Side-chain changes in a nanobody modelled against bacterial HPr

The target was the bacterial phosphocarrier protein HPr, a member of a family known for relaying phosphoryl groups during sugar uptake.

Target sequence: MPQQRVVRSIIVADPQGLHLRQAAECARVAAQFQCQISLKYGDRQAEDCRSPFDILQLGAGYGAEIIIEAVGPDAEQAVREIADILTSSYPA

Starting nanobody (VHH) sequence: QVQLVESGGGLVQTGDSLRLSCAASGRTSSIEVMGWFRQAPGKERELVAAIMWAGDSTYYADFAKGRFTISRDNAKNMLYLRMSSLKPEDTAVYYCAAMREDNSGLFKTDYDYWGQGTQVTVSS

The site was a largely helical surface on which HPr's hydrophobic Leu20, Pro52, Phe53 and Leu56 lay beside the polar Arg21 and Gln57. Residues are numbered sequentially along each chain, not by an antibody scheme. All structures and binding effects described here were computed, and none was measured. Each design was made from, and compared with, the current lead, initially the starting nanobody.

The first design introduced A54D in the binder's CDR2, where Ala54 had no steady contact with HPr. Once this change was introduced, the nanobody was predicted to bind more weakly. No reliable binding pose emerged. A charge may have been unwelcome here, but the contacts offered no explanation.

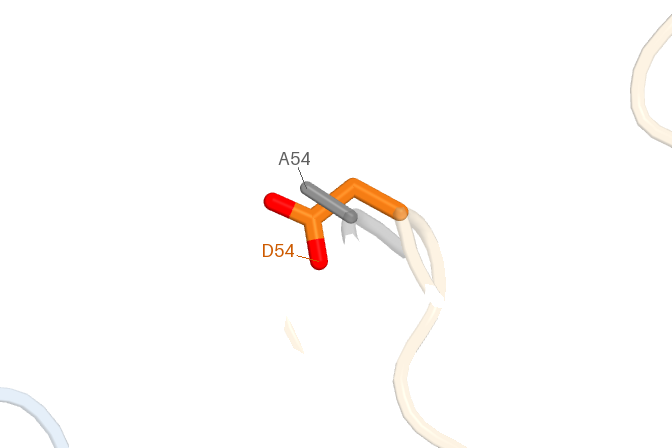
Close-up of A54D, with the old side chain gray and the new one orange; target residues, blue in these views, are too distant to be drawn here. Here and below, any dashes link polar atoms that lie close in one sampled model; some don't hold up in repeat predictions, and the text doesn't count them.

M52W replaced a CDR2 methionine that lay against HPr's Leu20, Pro52 and Phe53. As a variant of the current lead, it was a weaker predicted binder. The complex could not be modelled with confidence, possibly because the rigid indole did not fit a space suited to a flexible chain.

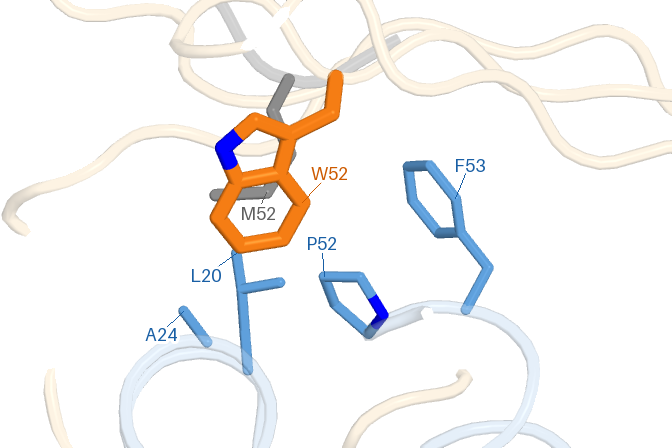
M52W with target residues Leu20, Ala24, Pro52 and Phe53.

In CDR1, E32M replaced a glutamate that only grazed the target's Leu20. Grafting it onto the current lead loosened the modelled grip on HPr. The binder's placement became uncertain, which suggested that a hydrophobic chain near Leu20 did not make up for the lost carboxylate.

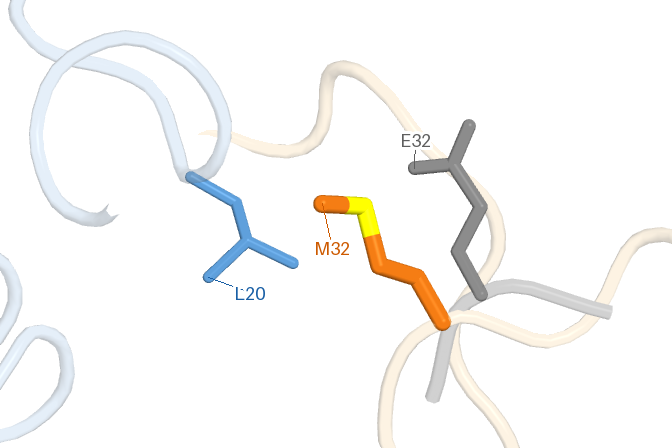
E32M with target residue Leu20.

S104Y altered a CDR3 serine that rested on HPr's Leu56. The variant looked like a worse binder in the predictions. It had no well-defined pose, and a bulky, rigid ring may have been hard to accommodate in this loop arrangement.

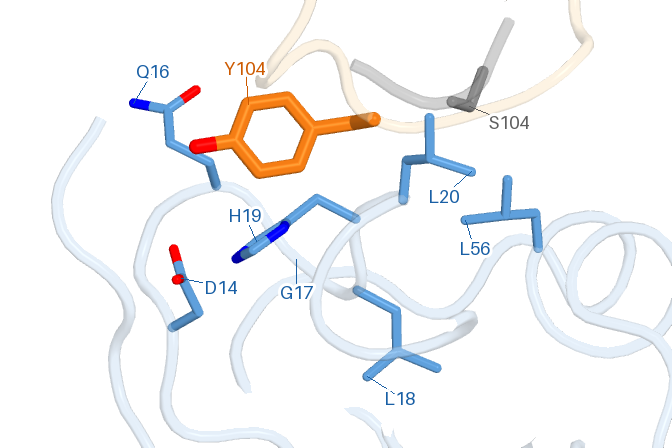
S104Y with target residues including Asp14, Gln16, His19, Leu20 and Leu56.

S57L enlarged a CDR2 serine in contact with the target's Pro52 and Phe53. The model indicated impaired binding and gave no dependable pose. Although leucine suited these neighbours chemically, there may have been room only for a small residue.

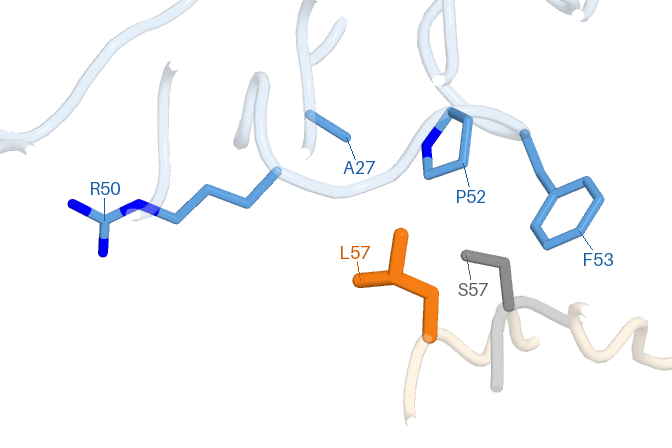
S57L with target residues Ala27, Arg50, Pro52 and Phe53.

V33L lengthened the CDR1 valine that met HPr's Phe53. With leucine in place, the nanobody became a weaker binder in the model, and its position on HPr was unresolved. Moving the side-chain branch farther from the backbone may have spoiled the fit against the aromatic ring.

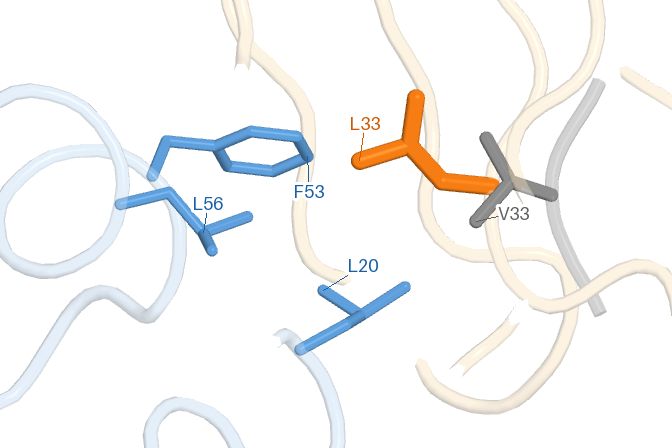
V33L with target residues Leu20, Phe53 and Leu56.

D102I removed a CDR3 aspartate that lay against the target's Arg21, formed a salt bridge with it and hydrogen-bonded to its backbone. This variant was expected to bind less strongly than the current lead. No trustworthy pose was obtained. Isoleucine could supply neither polar interaction and was probably a poor neighbour for arginine.

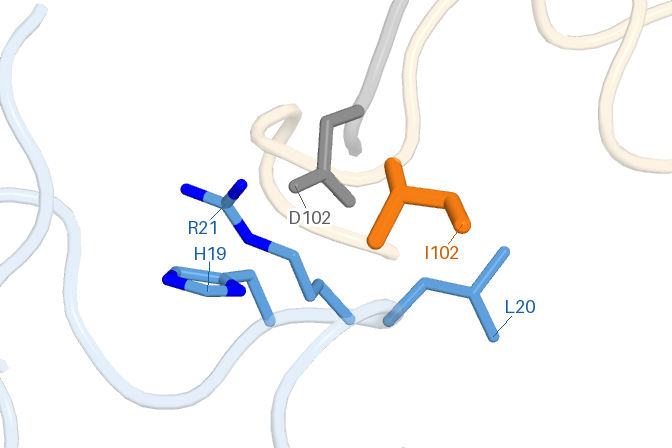
D102I with target residues His19, Leu20 and Arg21.

M52L returned to the binder's methionine over HPr's Leu20, Pro52 and Phe53. Placing it on the current lead weakened the predicted hold, and the docking was again uncertain. With both tryptophan and leucine disfavored, the position appeared to need methionine's slender, unbranched shape as well as its hydrophobicity.

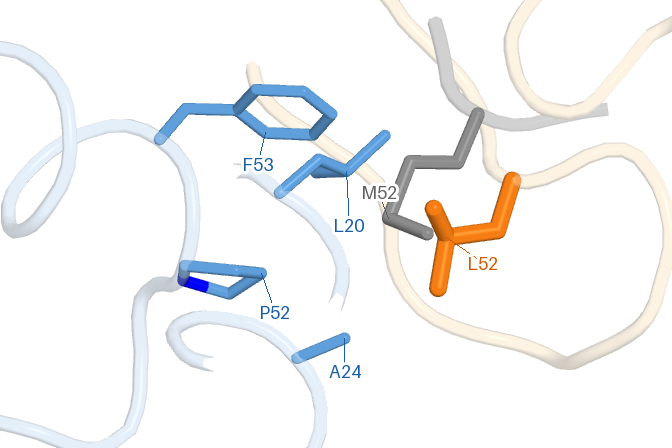
M52L with target residues Leu20, Ala24, Pro52 and Phe53.

S57I offered a different branched residue in place of the serine beside the target's Pro52 and Phe53. It looked like a poorer binder in the model and settled into no clear pose. Like S57L, it was consistent with limited space or a need for the hydroxyl group.

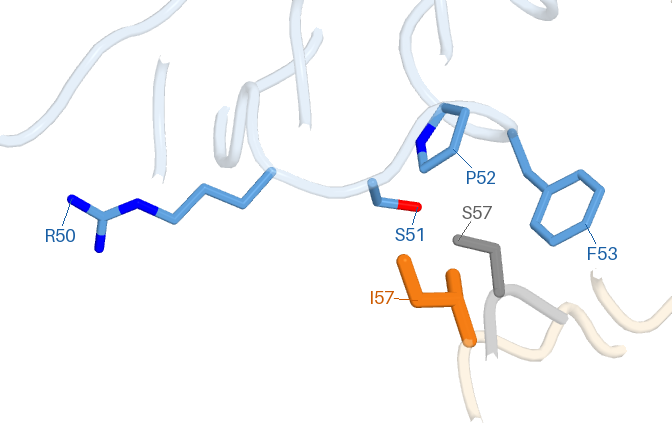
S57I with target residues Arg50, Ser51, Pro52 and Phe53.

L106D put a charge in place of the CDR3 leucine that covered HPr's Phe53, Leu56 and Gln57. The calculations indicated improved binding, and this design became the current lead. Asp106 itself made no lasting contact, but the interface rearranged. The binder's Glu32, Val33 and Met99 now pressed on the target's Leu20, while Ser57 lost contact with Pro52, and Asp102 gave up its packing and backbone hydrogen bond with Arg21. The aspartate probably favored solvent and let CDR3 adopt a better-fitting arrangement.

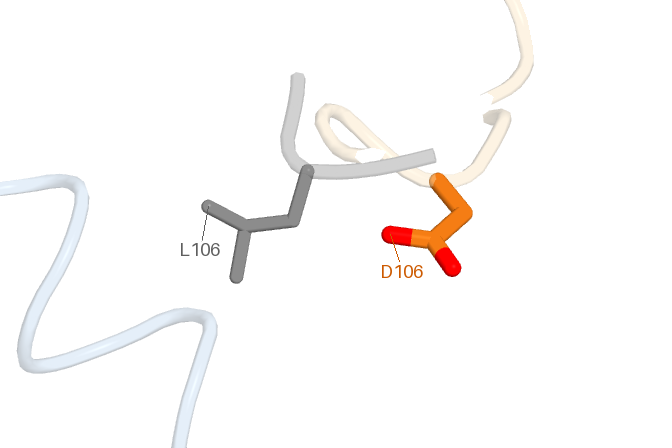
L106D, with the old binder laid onto the new pose and no target residue close enough to be drawn.

On this background, V33I extended the valine that now touched both Leu20 and Phe53 of HPr. Once it was introduced, predicted binding was about the same, and the change was not kept. Ile33 had the same partners. Unlike the earlier leucine, isoleucine preserved valine's branching near the backbone, which may explain the tolerance, although the two were tested on different leads.

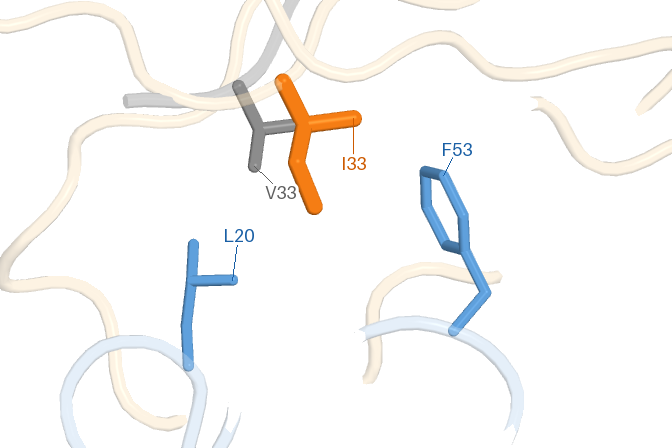
V33I with target residues Leu20 and Phe53.

F107I changed the CDR3 phenylalanine that now lay on the target's Phe53, Leu56 and Gln57, the patch once covered by Leu106. As a variant of the current lead, it was computed to be a weaker binder. No convincing pose remained, and the smaller aliphatic chain probably could not cover the patch as the broad ring had.

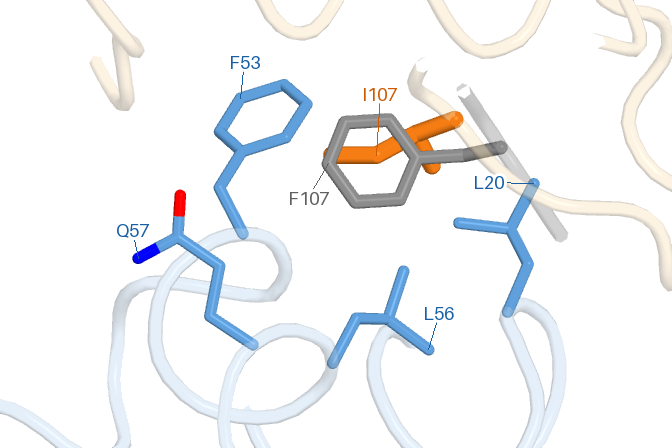
F107I with target residues Leu20, Phe53, Leu56 and Gln57.

S104K revisited the binder's Ser104, which by then contacted HPr's Gln16 and His19 and hydrogen-bonded to Gln16. Adding it improved the modelled grip, and the design became the current lead, carrying L106D and S104K. Lys104 still lay along Gln16 and His19, but also formed a salt bridge with Asp14, packed against Tyr90 and hydrogen-bonded to the Tyr90 backbone. Its flexible chain and terminal charge apparently reached loop partners beyond the range of serine. The tyrosine tried on the starting nanobody had offered neither feature.

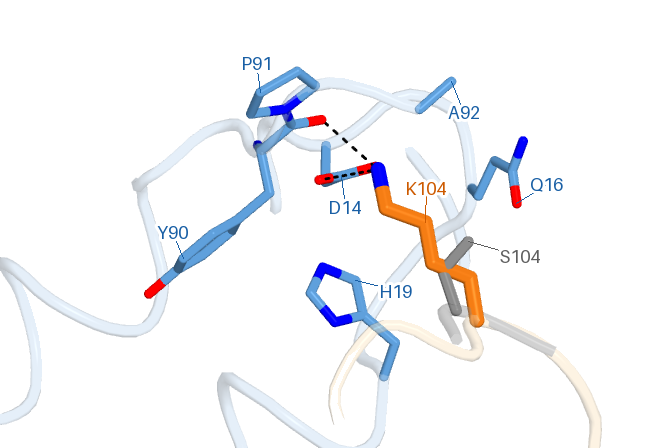
S104K with target residues Asp14, Gln16, His19, Tyr90, Pro91 and Ala92.

E101S shortened a CDR3 glutamate that only brushed the target's Leu20 and Arg21. The variant looked neither better nor worse in the predictions and was not carried forward. Ser101 was equally peripheral, suggesting that the carboxylate contributed little in this pose.

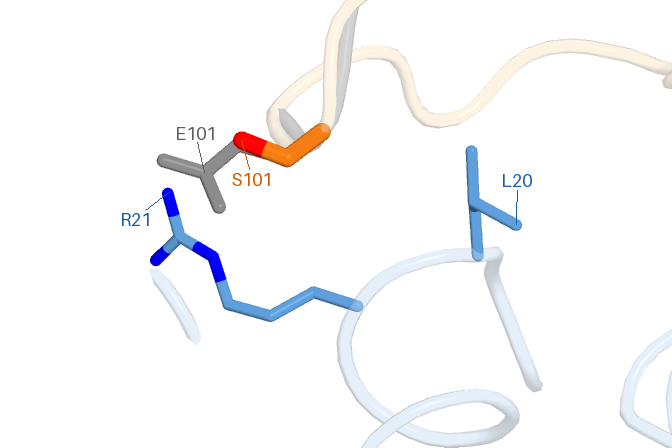
E101S with target residues Leu20 and Arg21.

N103L replaced a CDR3 asparagine that was by then in marginal contact with HPr's Leu20. The model reported impaired binding. Leu103 did pack against Leu20, so an added hydrophobic contact was not sufficient. The asparagine may have helped shape the loop, though the contacts did not establish this.

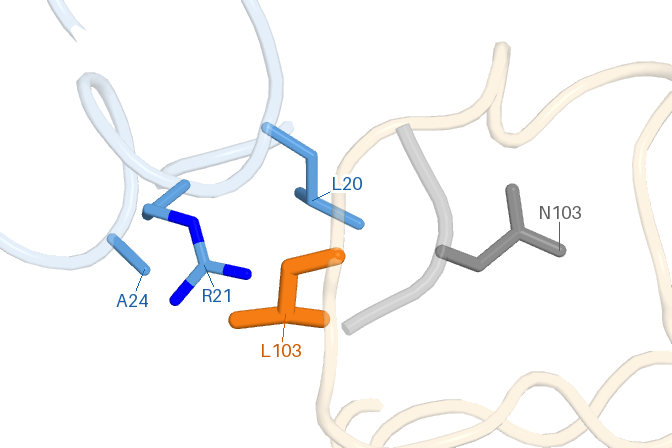
N103L, with the old binder laid onto the new pose, and target residues Leu20, Arg21 and Ala24.

T58S removed a methyl group from a CDR2 threonine at the fringe of the target's Phe53. With this change, the nanobody was predicted to bind about as tightly as before, and the current lead was retained. Ser58 also scarcely reached Phe53, so the methyl group appeared dispensable.

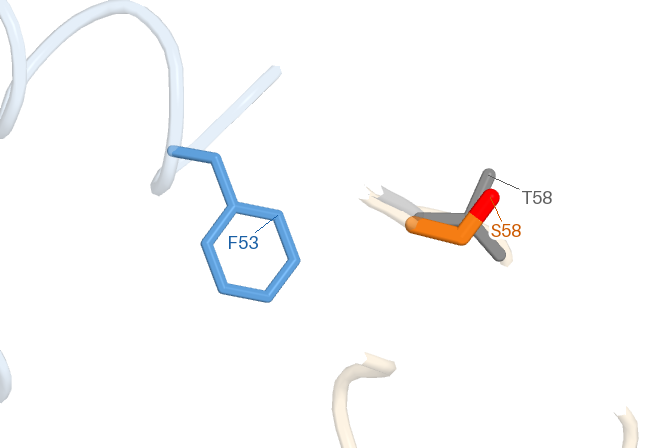
T58S with target residue Phe53.

D102L replaced the binder's Asp102, which now only skimmed HPr's Arg21. This variant was a weaker binder in the calculations. Leu102 remained just as marginal, so the contacts did not account for the loss. Taken with D102I, the result suggested a preference for a polar or acidic residue near Arg21, even without close contact.

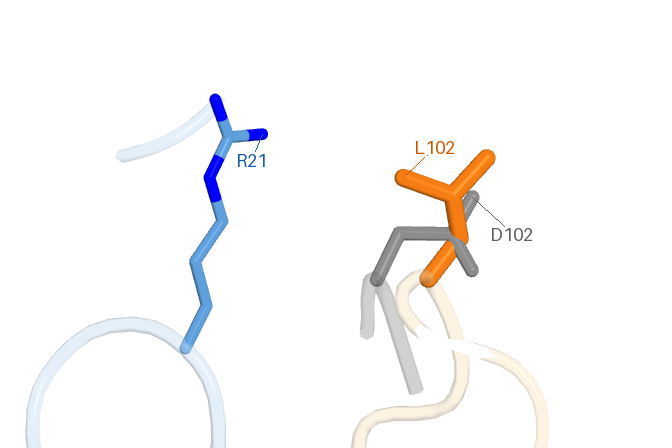
D102L with target residue Arg21.

I51Y put an aromatic ring in place of a CDR2 isoleucine that hardly touched the target's Phe53. Grafting it onto the current lead tightened the predicted grip, and it was carried forward with L106D and S104K. Tyr51 made no closer contact, but the binder's Glu32, Met52 and Ala54 all came to rest on HPr's Ala24. The effect was probably indirect, with the larger residue adjusting how CDR1 and CDR2 met that helix.

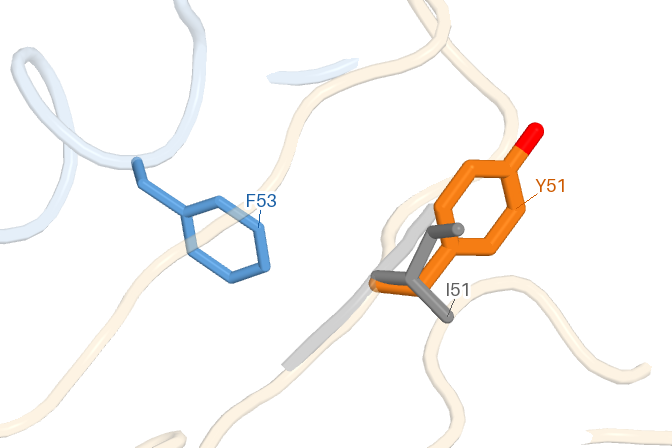
I51Y with target residue Phe53.

A54G removed the methyl group of the binder's Ala54, which now sat against HPr's Ala24 and Arg28. The variant looked like a far worse binder in the model and was not kept. Gly54 had no steady contact, Glu32 lost both its contact with Ala24 and its salt bridge with Arg28, and Lys104 lost a hydrogen bond to Gln16. Lost packing and a more flexible backbone may together have unsettled the interface. With aspartate also disfavored earlier, a small nonpolar side chain seemed to suit this position best.

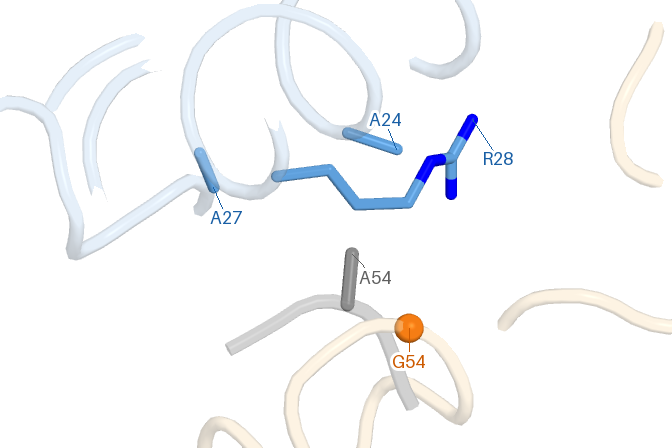
A54G with target residues Ala24, Ala27 and Arg28.

The best design overall combined I51Y, S104K and L106D. It was predicted to bind far better than the starting nanobody, and its interface was modelled with confidence.

Final sequence: QVQLVESGGGLVQTGDSLRLSCAASGRTSSIEVMGWFRQAPGKERELVAAYMWAGDSTYYADFAKGRFTISRDNAKNMLYLRMSSLKPEDTAVYYCAAMREDNKGDFKTDYDYWGQGTQVTVSS

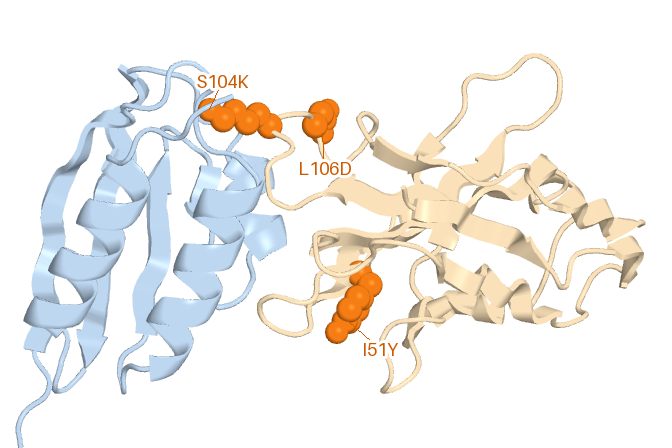
The final complex, with the target pale blue, the binder pale orange and the side chains that differ from the start shown as orange spheres.

Overall, the predictions favored close-fitting cover of HPr's hydrophobic Leu20, Pro52, Phe53 and Leu56. On the binder, this meant valine or isoleucine at 33, flexible methionine at 52, a small serine at 57 and an aromatic ring at 107, supported by Ala50, Tyr59 and Met99. Alanine at 54 suited the helix face at the target's Ala24 and Arg28.

Around that core, the predictions favored complementary charges: lysine at binder position 104 for HPr's Asp14 and the Tyr90 backbone, and glutamate at 32 for Arg28. The binder's Glu101 also paired with Arg28 in the final model, although it had been replaceable in an earlier lead. Tyrosine at 51 and aspartate at 106 appeared to help indirectly, by influencing how the loops sat on the target.

The predictions argued against hydrophobic replacements for the binder's polar residues at 32, 57, 102 and 103, and against leucine at 33, tryptophan or leucine at 52, tyrosine at 104 and isoleucine at 107. Aspartate at 54 was also disfavored, and glycine there carried a large predicted cost.